Designing a nanobody against a Shewanellaceae recombinase

The target is a recombinase from Shewanellaceae, possibly a single domain of it: MIEEELTEQQLENLKEENDSLLKEFEEWLLATGLKQTTVNTHVSNVEFFVNDYLLAYDGVRPEDGIDEISYFMGSWFIRKALWASIGSLKSNAASFKKFYTFLYEKGLIGSEDLETLKQTIKLGMTDWLDELEDCDSLSDDFF

The starting binder is a nanobody: DVQLVESGGGLVQPGGSLRLSCAASESGFRLYALAWYRQGPGEQRELVAVILTSGSIEYADSVKGRFTISRDNAKNMVYLLMSNLRPEDTAVYYCNRWFGPPWGQGTQVTVSS

Predicted structure:
């Protein structure tokens, strides 16, 4: 056995850490002058990514989640999220850039990690939008 | 590993209602998004409703306004209340963690006059 699955208690602890971090993120966003409705959208987008995707699969911490962005945005979200759309994909991208900037300012990631996140989104976005459009054109056949 | 067991299916007339239940065998239930899927005759399995760990809920357009998903974390249960049923709702219904397999046996819902 090289790797062991996290226990239920470990997952609960990570979720508590994530929820605390999301509360700090909300406060950080408000301090930048954004309206509460916009803040709610960013927090909701990030909460889904860190709790329903990163934590739920392998217990991946938010600061270690940058490598998961491309698969999440370009495949998993498009195929699994009922609300997936051009708008929600762009909204996710904006939210992730803000969140990882917040993590950088908090000292949880370095400048190279933040740049990697930004480049991943910049270079991938066109392909992700094309993939979404392909899935939508087939939606009437329900796959 | 979480085992999810579906129940509550049956034969119902158009316009009728059913409540499906899904029981989880393990603790940690509240840590996961939970979903109902269905697979009709000759069709691919499709997502019907999801309830996220935040409590947020999303529905497929085909069932919005007619179906209600809910969860009871204390009892490790998820439910799907189906109202105003139509023949096209005929399917085997599965509950699962939103992220896919393994699938249980499901519960058959048949809407027929």
């Amino acid at each position: 056995m090289i790797e062991e699955e996290l226990t239920e208690q470990q997952l609960e602890n990570l979720k508590e850490e994530n929820d605390s971090l999301l509360k700090e993120f909300e406060e950080w966003l408000l301090a930048t002058g954004l309206k509460q409705t916009t803040v709610n959208t960013h927090v909701s987008n990030v909460e889904f990514f860190v709790n329903d995707y990163l934590l739920a699969y392998d217990g991946v911490r938010p600061e270690d989640g940058i490598d998961e962005i491309s698969y999440f945005m370009g495949s998993w979200f498009i195929r699994k999220a009922l609300w997936a759309s051009i708008g929600s994909l762009k909204s996710n991208a904006a939210s992730f850039k803000k969140f990882y900037t917040f993590l950088y300012e908090k000292g949880l990631i370095g400048s190279e990690d933040l740049e990697t996140l930004k480049q991943t989104i910049k270079l991938g976005m066109t392909d992700w939008l094309d993939e979404l459009e392909d899935c939508d054109s087939l939606s009437d056949d329900f796959f | 590993d979480v085992q999810l067991v579906e129940s509550g299916g049956g034969l119902v007339q158009p316009g009728g209602s059913l409540r499906l239940s899904c029981a989880a065998s393990e603790s940690g239930f509240r840590l996961y998004a939970l979903a109902w899927y269905r697979q009709g005759p000759g069709e691919q399995r499709e997502l019907v409703a999801v309830i996220l760990t935040s409590g947020s809920i999303e529905y497929a357009d085909s069932v919005k306004g007619r179906f209600t998903i809910s969860r009871d974390n204390a009892k490790n249960m998820v439910y799907l209340l189906m109202s105003n049923l139509r023949p096209e709702d005929t399917a085997v219904y599965y509950c699962n963690r939103w992220f896919g397999p393994p699938w249980g046996q499901g519960t058959q819902v048949t809407v027929s006059s």

The target site includes helical residues E8, L11, E12, K15, E47, F48, N51, D52, A56, Y57, W76 and K80, and loop residues L82, W83, F142 and F143. Numbering is sequential along each chain, without an antibody scheme. All structures and outcomes here come from computation, not from an assay. Each step edits the parent, meaning the best design so far.

We begin with V50L in the binder's CDR2. The starting design has no reliable pose, so V50 has no known partners. Following V50L, the complex shows impaired predicted binding, and the parent stays. The variant's placement is also uncertain, so contacts cannot explain the loss.

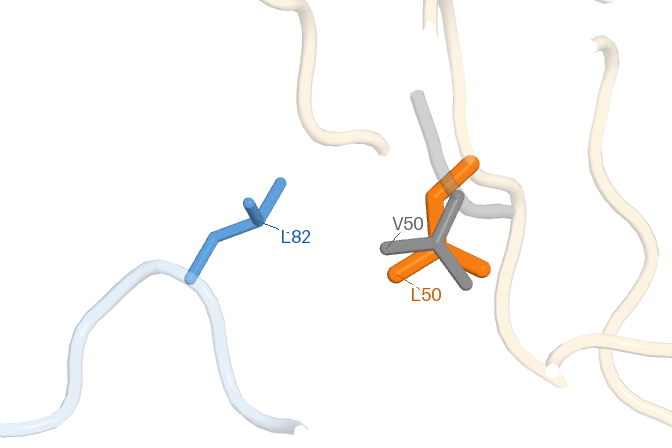
V50L near target L82, with the old side chain gray, the new one orange and target residues blue. Here and below, any dashes link polar atoms that lie close in one sampled model; the description keeps to bonds found in a majority of the models.

E58H, also in CDR2, replaces a glutamate with no assignable contacts. With this variant, binding is expected to increase greatly, and it becomes the parent. A pose emerges, with H58 against target L82 and W83. A largely neutral ring probably suits these hydrophobic residues better than a carboxylate, which is costly to shield from water.

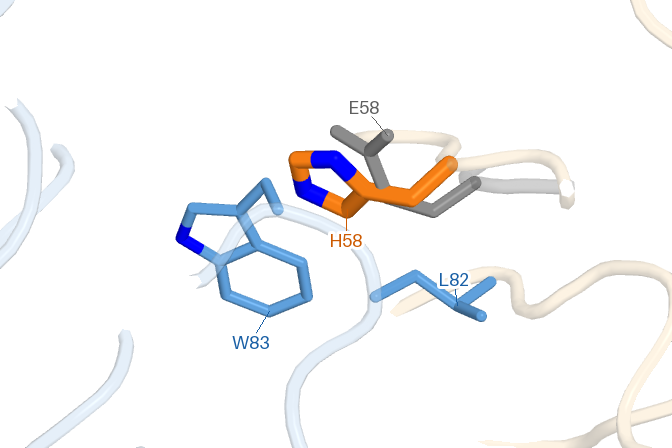
E58H with target L82 and W83.

F99T, in CDR3, removes a ring resting on target W76 and K80. The predicted change in binding is negligible, and the parent stays. T99 lies against target Y57 instead, so one contact may simply offset those lost.

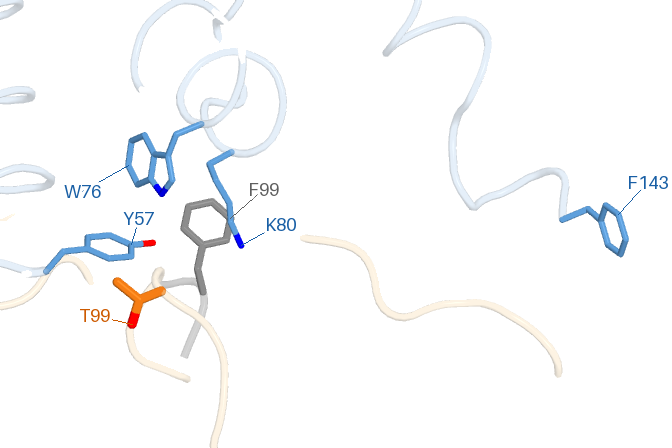
F99T with target Y57, W76, K80 and F143.

W98L changes the neighboring CDR3 tryptophan, which contacts target F48, W76, K80, A81 and W83 and hydrogen-bonds to Y57 through backbone. Following W98L, the modelled complex shows improved binding, and the edit is kept. L98 retains only F48 and W76. Leucine may fit among these aromatics more easily than the bulky indole, so wider contact need not mean better fit.

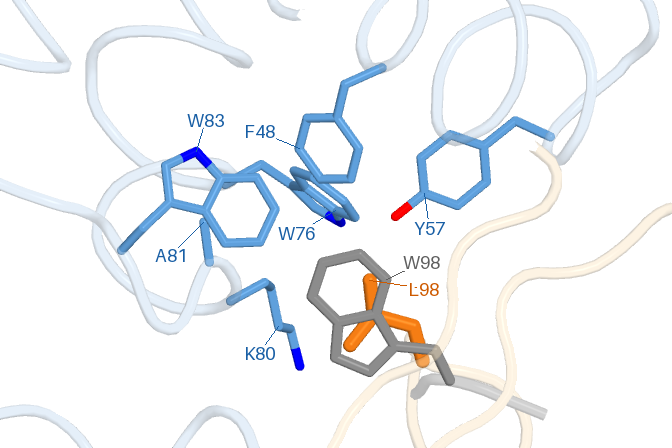
W98L with target F48, Y57, W76, K80, A81 and W83.

S54V alters a CDR2 serine lying against target E47. Once this variant is considered, binding is expected to fall sharply, and the parent stays. The binder no longer has a dependable pose. A small polar residue plausibly suits the acidic neighbor and the loop's shape better than branched, nonpolar valine.

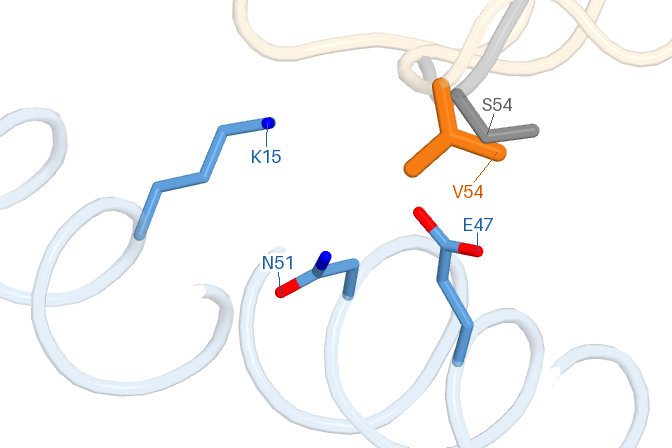
S54V laid onto the parent's pose, with target K15, E47 and N51.

Y32D replaces a CDR1 tyrosine that only grazes target A56. The predicted change is a large decrease in binding, and the edit is dropped. D32 finds no steady partner, and the binder also loses G28's backbone hydrogen bond to target E8 and L31's packing on target L11. The tyrosine may support the whole loop, or the added negative charge may be unwelcome on this acidic target.

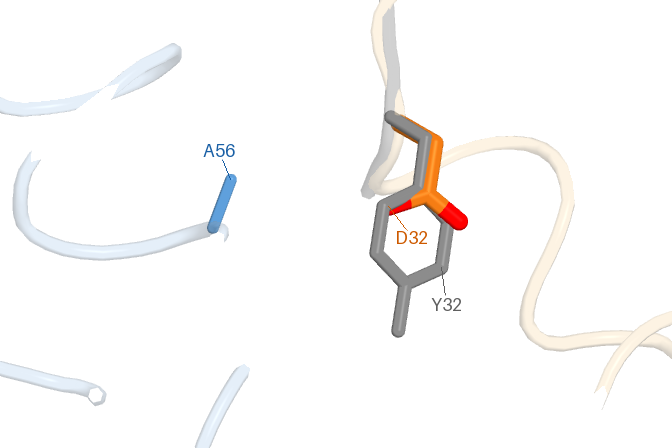
Y32D with target A56.

S54R returns to the serine beside target E47. Following S54R, the complex shows severely impaired predicted binding, and the parent stays. The pose becomes uncertain, although arginine could in principle pair with glutamate. Since valine has the same effect, limited room or a loop that depends on serine is a likelier explanation than charge.

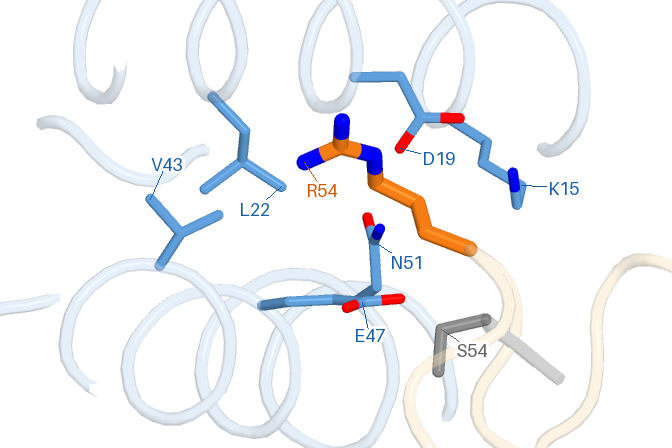
S54R with target K15, D19, E47 and N51.

V50W changes a valine that, in this parent, just brushes target L82 and W83. For this variant, binding is expected to drop steeply, so it is set aside. No trustworthy pose remains. The indole probably needs more space than exists here: light contact does not imply an empty pocket.

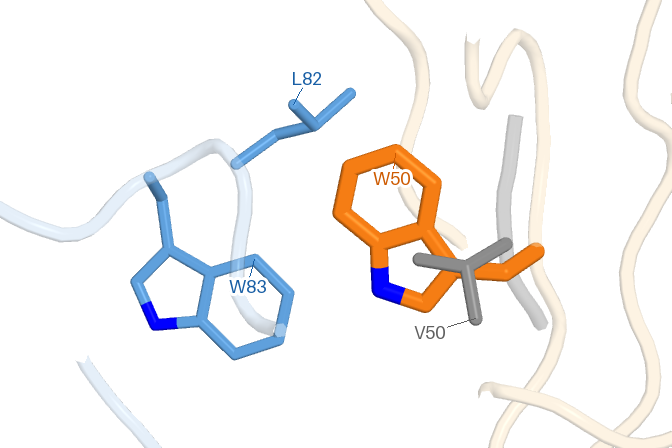
V50W with target L82 and W83.

F99T is now tried alongside L98, where F99 rests on target A56, Y57 and W76. The predicted change is a large increase in binding, and this design becomes the parent. T99 packs against Y57 and forms a backbone hydrogen bond with it. The same edit is neutral alongside W98, which suggests that these positions are coupled, with two smaller side chains letting CDR3 settle against the target.

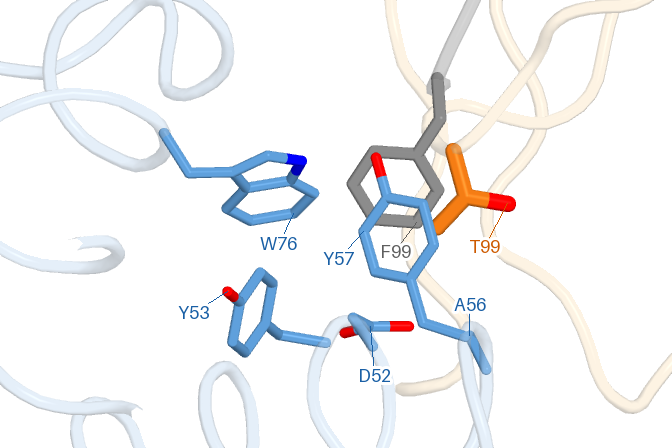
F99T with target D52, Y53, A56, Y57 and W76.

R30S removes a CDR1 arginine that forms a salt bridge with target E12. Following R30S, the complex shows essentially unchanged predicted binding, and R30 is retained. S30 makes no lasting contact. The bridge apparently adds little, perhaps because water competes for both charges.

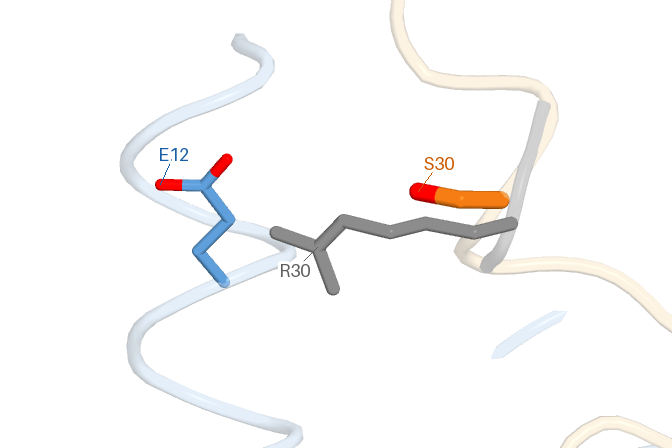
R30S with target E12.

I57T edits a CDR2 residue with no steady target partner. Once this variant is considered, binding is expected to stay level, and the parent stands. T57 has no partner either, though binder A33 now packs against target D52. Position 57 of the binder probably lies outside the interface.

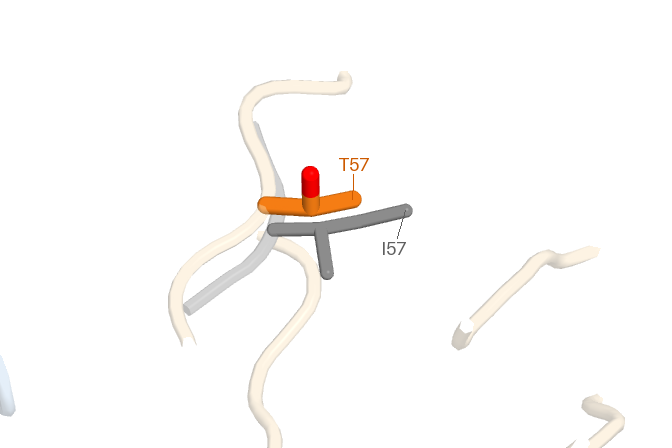
I57T, with no target residue close enough to draw.

L52F changes a CDR2 leucine seated on target F48 and W83. The predicted change is a large loss of binding, and L52 stays. The variant cannot be placed reliably. Aromatic neighbors might seem to invite another ring, but rigid phenylalanine probably does not fit the space that leucine fills.

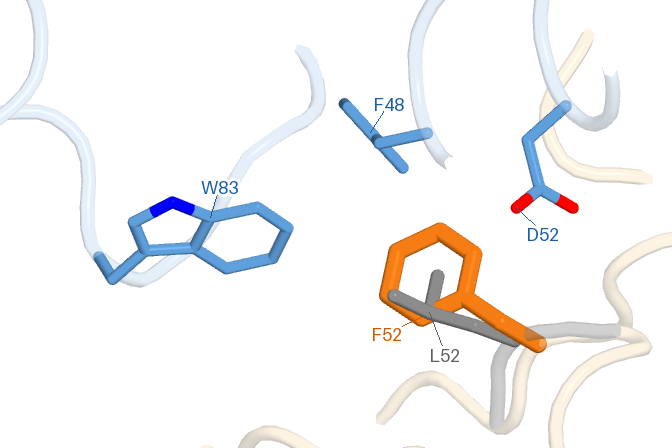
L52F with target F48, D52 and W83.

T99V replaces the CDR3 threonine that packs on target Y57 and hydrogen-bonds to it through backbone. Following T99V, the modelled complex binds about as well, and T99 is retained. V99 contacts target A56 and Y57 without that bond, while binder A33 gains packing on target D52. Valine and threonine have similar shapes, so compactness seems to matter more than the hydroxyl.

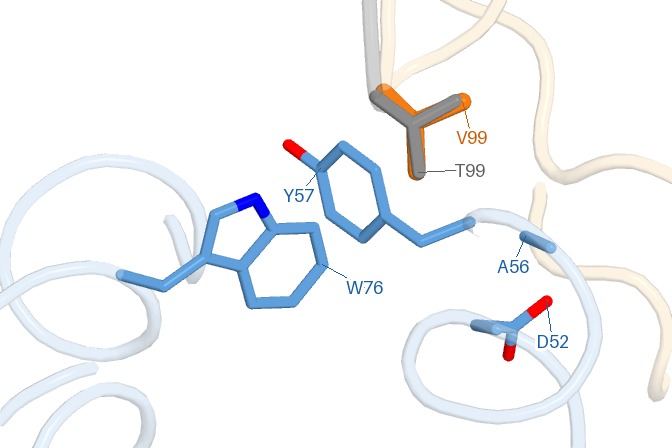
T99V with target D52, A56, Y57 and W76.

A33I enlarges a CDR1 alanine in faint contact with target D52. With this variant, binding is expected to decrease greatly, and the parent stays. I33 does pack on D52, but the pose shifts, separating binder Y32 from target A56 and binder L98 from target F48. The added bulk likely acts as a wedge.

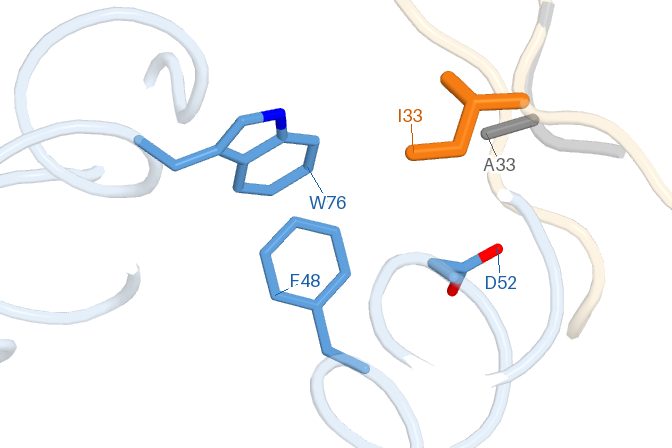
A33I with target F48, D52 and W76.

S27H replaces a CDR1 serine that hydrogen-bonds to target E8. The predicted change in binding is close to none, and S27 is kept. H27 rests against E8 instead, suggesting that either kind of contact serves here.

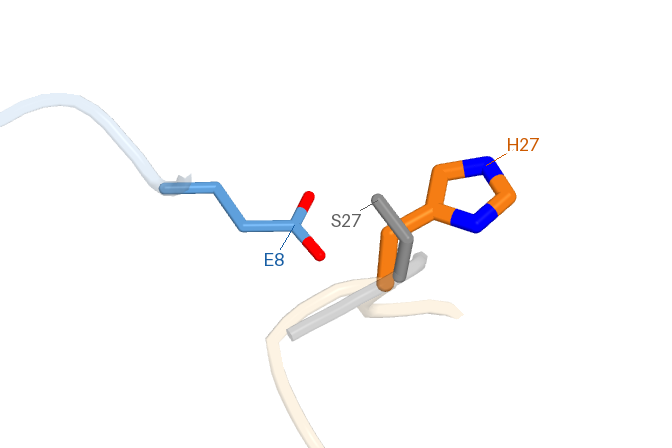
S27H with target E8.

V50I edits the CDR2 valine, which now lightly touches target L82. Following V50I, the complex shows about the same predicted binding, and V50 stays. I50 packs on L82, and binder A33 on target D52, without evident benefit. Isoleucine shares valine's branching near the backbone, which leucine and tryptophan lack. That shape may be what the position prefers, though leucine was tried only in a parent without a reliable pose.

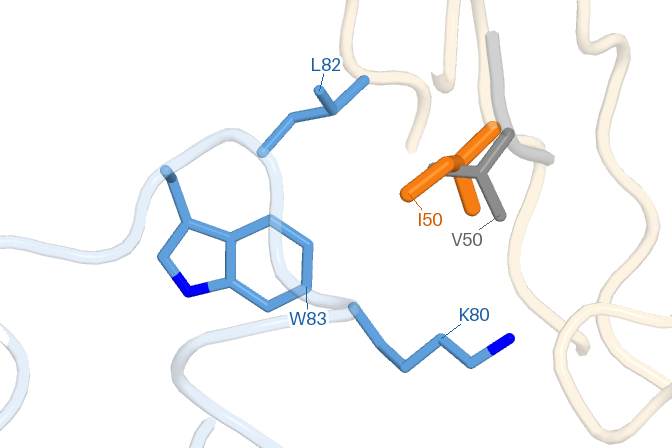
V50I with target K80, L82 and W83.

The best design carries E58H, W98L and F99T. It has a confidently modelled interface and far better predicted binding than the start: DVQLVESGGGLVQPGGSLRLSCAASESGFRLYALAWYRQGPGEQRELVAVILTSGSIHYADSVKGRFTISRDNAKNMVYLLMSNLRPEDTAVYYCNRLTGPPWGQGTQVTVSS

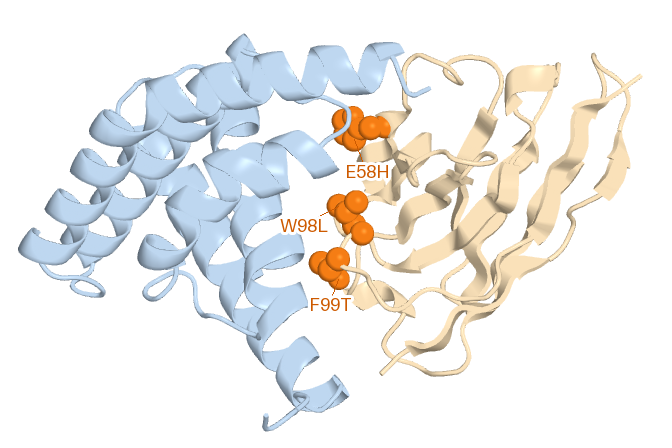
The final complex, with the target pale blue, the binder pale orange and side chains that differ from the start as orange spheres.

The predictions favor moderately sized side chains against the target's hydrophobic surface: binder H58 on L82 and W83, binder L52 on F48 and W83, and binder L98 on F48, W76 and K80. Alongside L98, they favor compact threonine or valine at binder position 99, facing target Y57. Untested contacts complete the modelled interface. Binder Y37 hydrogen-bonds to target K80, binder L47 packs on target K80 and L82, binder T53 hydrogen-bonds to target D52, and binder G28 and L31 meet the helix running through target E8 to K15.

On the binder, the predictions also favor keeping Y32, small residues at A33 and S54, and valine or isoleucine at 50, while positions 27, 30 and 57 tolerate the changes tried. They disfavor acidic residues at 32 and 58, large rings at 50, 52, 98 and 99, and extra bulk at 33 and 54. Above all, this target appears to reward side chains that fit the available space.